# Mutating a nanobody against dynein light chain

The starting design was a 116-residue nanobody (VHH), modelled with its CDR2 lying along a strand and a neighbouring helix of an avian dynein light chain. Every structure and binding effect described here was computed, not measured.

Target sequence: MGDQKAVIKDTDMSEEMQQEAVDCAILALEKYNVEKEIAALIKREFEKKYSPTWHCIVGRKFGSYVSHETKHFIFFLVRGVNILLFKAG

Starting nanobody: QVQLVESGGGLVRTGGSLRLSCAASGSLSDYKRLKWYRQAPGLQREWIATINIDGVDLYASSVEGRFTGSRENEETVYLYLNNLEPEDTAVYYCEVVPRSTGESYWGQGTQVTVSS

Predicted starting complex, target first:
Amino acid sequence: MGDQKAVIKDTDMSEEMQQEAVDCAILALEKYNVEKEIAALIKREFEKKYSPTWHCIVGRKFGSYVSHETKHFIFFLVRGVNILLFKAG
Amino acid sequence: QVQLVESGGGLVRTGGSLRLSCAASGSLSDYKRLKWYRQAPGLQREWIATINIDGVDLYASSVEGRFTGSRENEETVYLYLNNLEPEDTAVYYCEVVPRSTGESYWGQGTQVTVSS
Repeated sequence: MGDQKAVIKDTDMSEEMQQEAVDCAILALEKYNVEKEIAALIKREFEKKYSPTWHCIVGRKFGSYVSHETKHFIFFLVRGVNILLFKAG
Repeated sequence: QVQLVESGGGLVRTGGSLRLSCAASGSLSDYKRLKWYRQAPGLQREWIATINIDGVDLYASSVEGRFTGSRENEETVYLYLNNLEPEDTAVYYCEVVPRSTGESYWGQGTQVTVSS
């Protein structure tokens, strides 16, 4: 897809994990239109692959301040939507 | 052994554009991804873009909307630099990772200088 790109705003994930987060988000955005459903899909896929517990927030504009496990945090923009994904708990 | 050459750098005025090239030996399908970095004098190398051969391209927020990677043929990855500012002055490097070995290879870099 010629318009398949993401902007990484902040992360401490490995490069492979970053790519997986972005790919998962693209699939979620293709499948769902509701931000909560998009977030749920991303959270569940990451929990299947990297074990619980993950949290995901999807929206056009929001503030956040979170604690997270080292190397398990990403904040990125894709298709006009900001996505925060991190492991904590 | 991978052969990797960056080119396309030069001197441009603020607001100008350049197209950088990264040519890697063999076919681009032999590589998993190509990354672009830059290094300004006295600073650490900064990751700016990842061009995935089979995936979604990633960009640093510092270059969002101004730099675009492109794979237009099977030999070369391009980086289009638009709306350049003096802060973009740096040596630009590409890094490739062959699918067969997973080892990183770097070019010698190409200088970009943006004048006021």

Numbering is sequential along each chain and follows no antibody scheme. In the binder's CDR2, D57 formed backbone hydrogen bonds with target Q4 and A6, and Y59 did so with target A6 and I8. Binder V56 and L58 lay between that strand and the helix, where N52 hydrogen-bonded to target Q19. From CDR1, R33 and K35 formed salt bridges with target E15. Framework residues W47 and E64 rested against target I8 and V7, respectively.

## R33->K and Y59->R

Combining R33->K in CDR1 with Y59->R in CDR2 greatly reduced predicted binding. Binder R33 had paired with target E15, while Y59 had rested against target K5. The mutant had no reliable placement on the target. Arginine beside K5 may have caused charge repulsion, but the two mutations were not separated.

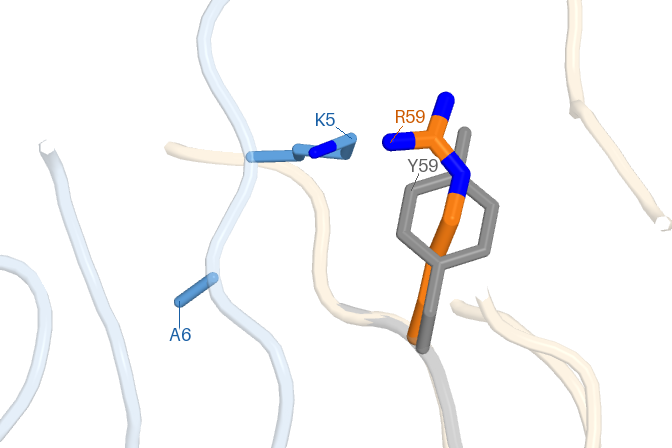
Y59->R near target K5 and A6, with the old side chain in gray, the new one in orange and target residues in blue. Each close-up shows one of several predicted models, with close polar atoms joined by dashes; some don't hold up in repeat predictions, and the text doesn't count them.

## S29->D, L58->I and V97->I

Predicted binding fell sharply with S29->D, L58->I and V97->I, and no dependable complex emerged. Binder S29 in CDR1 and V97 in CDR3 had made no consistent contact, whereas L58 had nestled against target I8 and V22. Isoleucine branches closer to the backbone and may have fitted poorly there, although indirect effects of the other mutations remained possible.

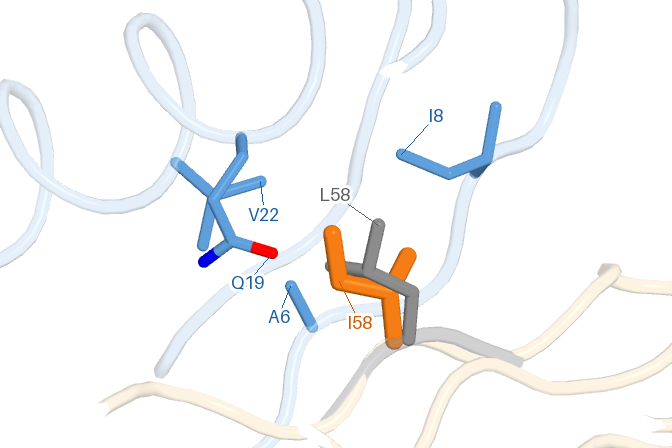
L58->I beside target A6, I8, Q19 and V22.

## G55->S

The CDR2 mutation G55->S improved predicted binding, and this mutant became the working design. Glycine had made no lasting contact. Serine lay against target Q19 and hydrogen-bonded to both Q19 and D23, while binder R33 gained a salt bridge with target E16. A small hydroxyl side chain appeared to suit this polar face of the helix.

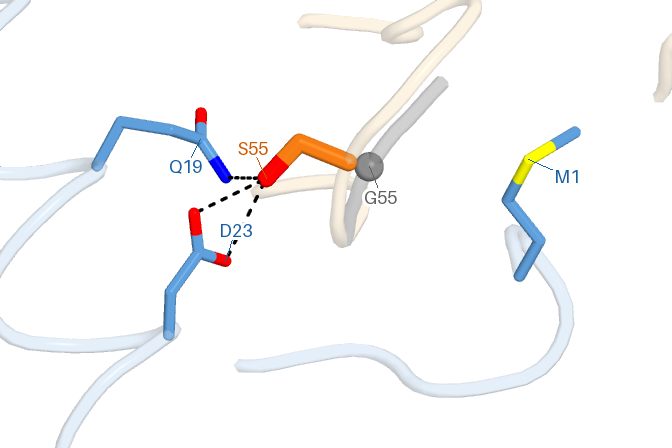
G55->S with target M1, Q19 and D23.

## K35->R

With K35->R, predicted binding was essentially unchanged, and the mutation was not kept. Arginine lay against target E15 and formed a salt bridge with it, as lysine had. Elsewhere, binder R33 lost its bridge to target E16, and S55 fitted less closely against target Q19. Either positive side chain seemed adequate here.

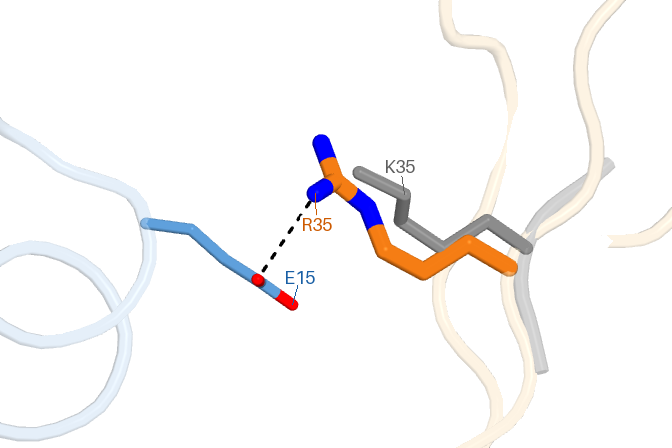
K35->R next to target E15.

## K35->R, S55->D and Y59->F

The mutant carrying K35->R, S55->D and Y59->F showed greatly reduced predicted binding. Its position on the target was uncertain. Since K35->R alone had been tolerated, the other mutations were likelier causes. Aspartate would put a negative charge where serine had hydrogen-bonded to acidic target D23, and phenylalanine removed the hydroxyl from the ring beside target K5.

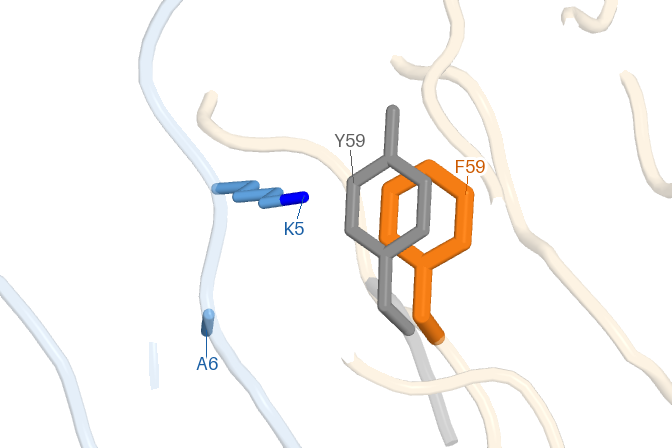
Y59->F alongside target K5 and A6.

## K35->R, N52->R and V56->A

Together, K35->R, N52->R and V56->A greatly improved predicted binding, and all three entered the working design. Binder R35 preserved the salt bridge with target E15. R52 kept asparagine's hydrogen bond to target Q19, lay along that residue and added its own bridge to E15.

Binder A56 gave up valine's contacts with target K5 and V22 but still touched Q4, and its backbone now bonded to target M1 and D23 as well as Q19. Binder T50 gained close contact and a hydrogen bond with target E15, while the links from R33 to target E16 and the hydrogen bond from S55 to target Q19 were lost. Arginine's reach and a closer backbone approach allowed by alanine were both plausible reasons for the gain, but neither was isolated.

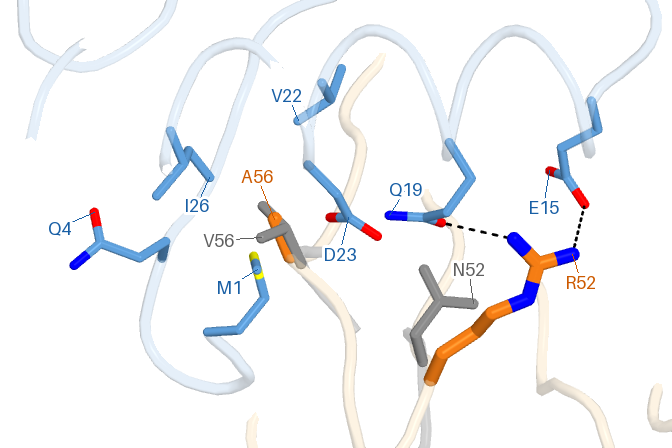
V56->A and N52->R among target M1, Q4, E15, Q19, V22 and D23.

## R52->S and D57->Y

Predicted binding stayed about the same after R52->S and D57->Y, so neither was adopted. Serine kept the hydrogen bond to target Q19 without the bridge to E15, and binder T50 lost its snug contact with E15. Tyrosine maintained the backbone pairing with target Q4 and A6. Either the bridge was dispensable or tyrosine compensated in a way the contacts did not reveal.

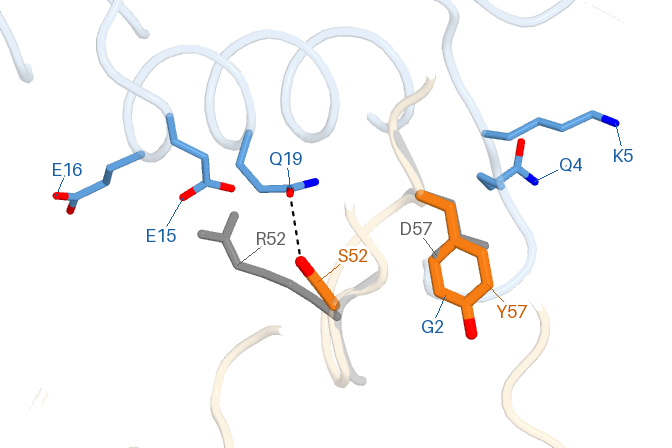
D57->Y and R52->S with target G2, Q4, K5, E15, E16 and Q19.

## L58->D

On its own, L58->D greatly reduced predicted binding. Leucine had sat against target I8, Q19 and V22, where strand meets helix, and the mutant could not be placed with confidence. Aspartate probably removed hydrophobic contact while bringing a charge into a site poorly suited to it.

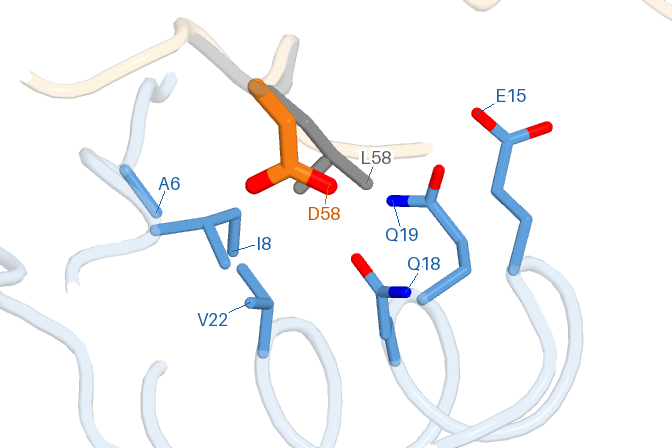
L58->D laid onto the working design's pose, near target I8, Q19 and V22.

## R52->H and S55->A

A large reduction in predicted binding followed R52->H and S55->A. Both new residues still touched target Q19, but histidine lacked the salt bridge to target E15 and alanine lacked the hydrogen bond to target D23. Binder T50 also lost its hold on E15, and A56 its backbone bond to D23. Loosening both acidic sites at once probably accounted for the decline.

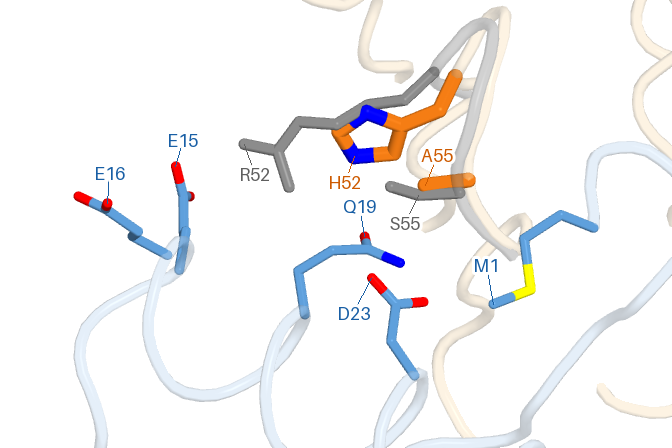
S55->A and R52->H near target M1, E15, E16, Q19 and D23.

## Y59->Q

Predicted binding was greatly reduced by Y59->Q. Tyrosine had leaned on target K5 while its backbone paired with target A6 and I8. Glutamine can form the same backbone bonds, so the ring may have helped steady the strand pairing in this design. Without a trustworthy model of the mutant complex, that remained a guess.

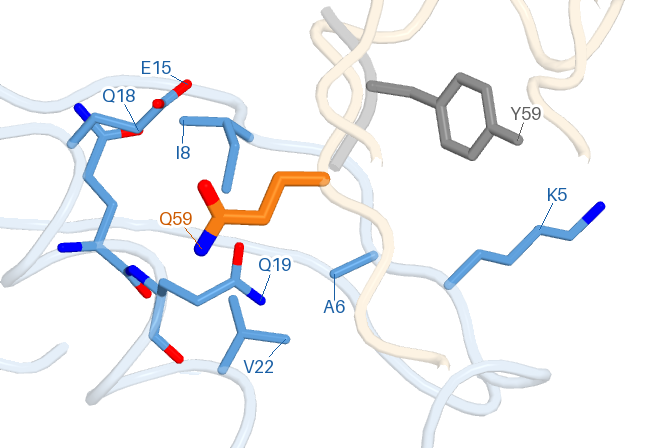
Y59->Q superimposed on the working design's pose, with target residues including K5, A6 and I8.

## R52->N, S55->L and A56->V

Introducing R52->N, S55->L and A56->V sharply reduced predicted binding and left no well-defined complex. Two of these mutations restored starting residues, so the sequence differed from the tolerated K35->R mutant only at position 55. That comparison implicated leucine, which is bulkier than serine and cannot supply its side-chain hydrogen bond to target D23.

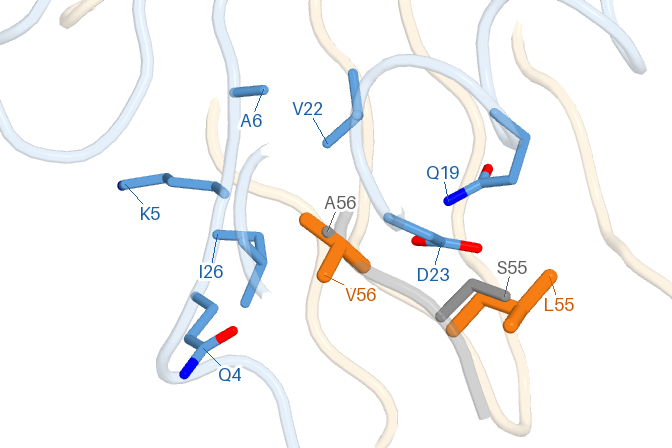
A56->V and S55->L beside target Q4, K5, Q19, V22, D23 and I26.

## R52->Q

The single mutation R52->Q reduced predicted binding. Glutamine retained the hydrogen bond to target Q19 but lost arginine's close fit against it and the salt bridge to target E15. Arginine's length and charge therefore seemed useful, although the earlier mutant with S52 and Y57 had managed without them.

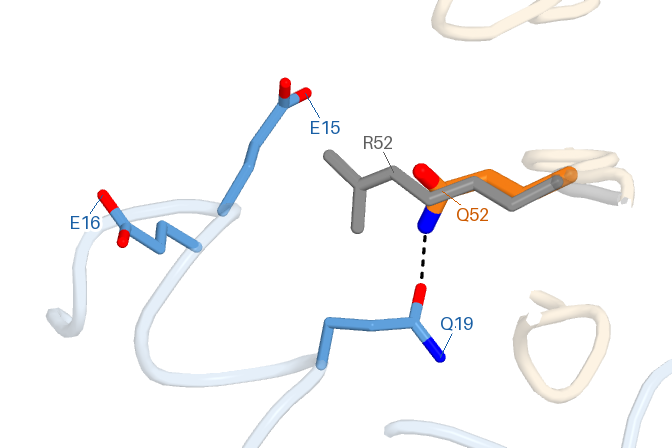
R52->Q facing target E15, E16 and Q19.

## L58->Q

With L58->Q, predicted binding dropped steeply. No reliable arrangement emerged to replace leucine's contacts with target I8, Q19 and V22. Because neutral glutamine fared poorly, as aspartate had, loss of hydrophobic contact seemed a better explanation than charge alone.

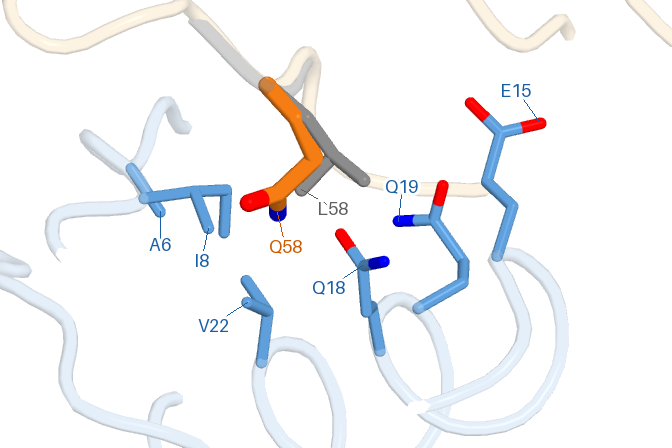
L58->Q overlaid on the working design's pose, near target I8, Q19 and V22.

## R35->P, S55->D and L58->F

The combination of R35->P, S55->D and L58->F greatly reduced predicted binding, leaving the binder's placement unresolved. Proline removed a positive partner of target E15 and may have distorted the backbone. Aspartate risked repulsion from target D23, and phenylalanine may have crowded target I8 and V22. Their effects could not be separated.

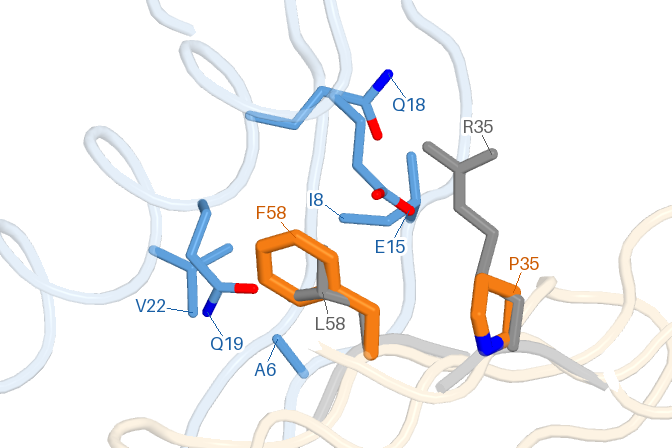
L58->F and R35->P laid onto the working design's pose, with target I8, E15, Q19 and V22.

## T50->V and Y59->N

Predicted binding was much reduced by the CDR2 pair T50->V and Y59->N. Valine resembles threonine in shape but lacks a hydroxyl to bond with target E15, and asparagine removed the ring beside target K5. Either loss could have mattered, and the modelled complex was too uncertain to distinguish them.

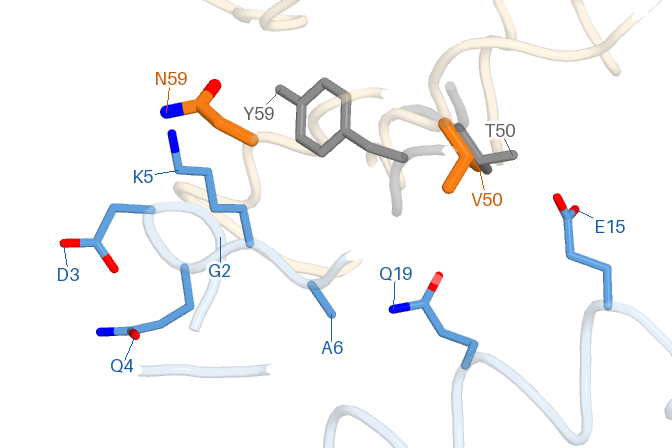
Y59->N and T50->V superimposed on the working design's pose, near target Q4, K5, A6, E15 and Q19.

## R33->N, D54->F and L58->F

The mutations R33->N, D54->F and L58->F also brought a large reduction in predicted binding, with no convincing bound position. Asparagine removed a charge paired with target E15, while binder D54 had only grazed target M1 and G2. Phenylalanine at 58 again appeared in an unfavorable mutant, consistent with crowding, but it was never tested alone.

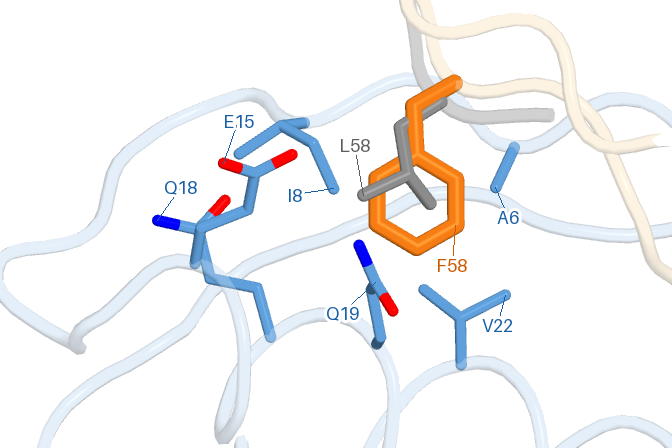
L58->F among target A6, I8, E15, Q18, Q19 and V22.

## D57->E and Y59->Q

Pairing D57->E with Y59->Q improved predicted binding, and both joined the working design. The backbone bonds to target Q4, A6 and I8 persisted. Binder Q59 rested against target K5 as tyrosine had, and the longer E57 now reached K5 too. Framework G65 and F67 gained backbone hydrogen bonds to that lysine. Binder R52 settled against target E15, while E64 lost contact with target V7.

Y59->Q alone had greatly reduced predicted binding, so D57->E made the difference between those two mutants. Glutamate may have helped position target K5 toward the framework, making the ring unnecessary.

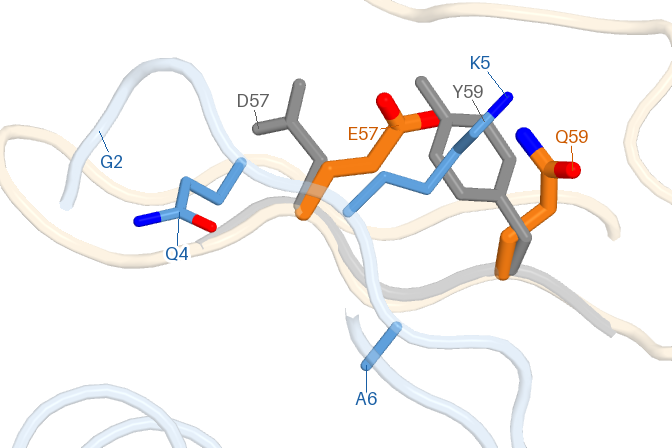
Y59->Q and D57->E along target G2, Q4, K5 and A6.

## D54->P

In CDR2, D54->P greatly reduced predicted binding and was not kept. The mutant lacked a dependable pose, which aspartate's faint contact with target M1 and G2 did not explain. Proline may have bent the loop that presented binder S55 and A56 to the helix.

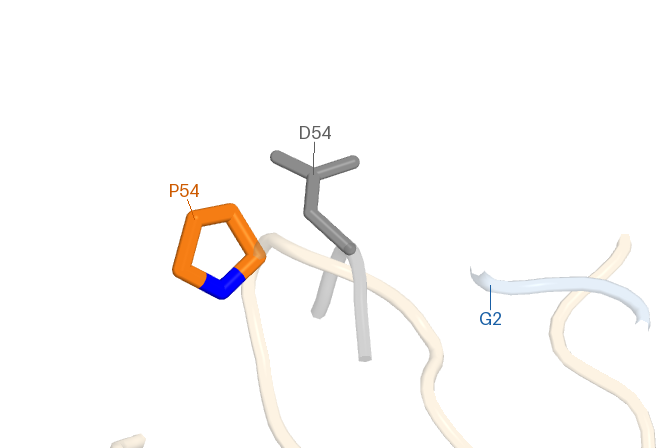
D54->P overlaid on the working design's pose, beside target G2.

## The design with K35->R, N52->R, G55->S, V56->A, D57->E and Y59->Q

The best design carried these six mutations. Its predicted binding was greatly improved over the start, and its interface was modelled with confidence.

Final nanobody: QVQLVESGGGLVRTGGSLRLSCAASGSLSDYKRLRWYRQAPGLQREWIATIRIDSAELQASSVEGRFTGSRENEETVYLYLNNLEPEDTAVYYCEVVPRSTGESYWGQGTQVTVSS

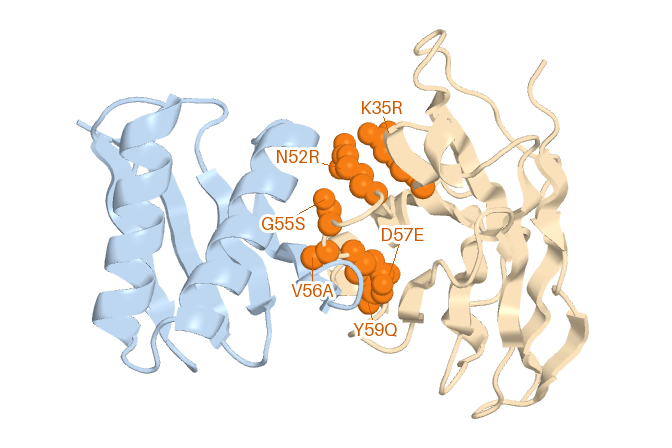
The whole final complex, with the target in pale blue, the binder in pale orange and side chains that differ from the start as orange spheres.

Along the target strand, the predictions favored backbone pairing through binder positions 57 and 59, with W47 against target I8. The side chains at 57 and 59 were best chosen together: Q59 was favorable with E57 but not D57, in an arrangement where framework G65, F67 and T68 hydrogen-bonded to target K5. Position 58 favored leucine against target I8 and V22.

Along the helix, they favored positive side chains at binder 33, 35 and preferably 52, plus the hydroxyl of T50, all gathered around target E15. Small residues suited the turn near target Q19 and D23, with serine at 55 offering a hydroxyl and alanine at 56 bonding through its backbone.

The predictions argued against polar or charged residues at binder 58, proline at 54 and a bulky residue such as leucine at 55. Aspartate at 55 and other hydrophobic shapes at 58 also looked unfavorable, though they were seen only alongside other mutations.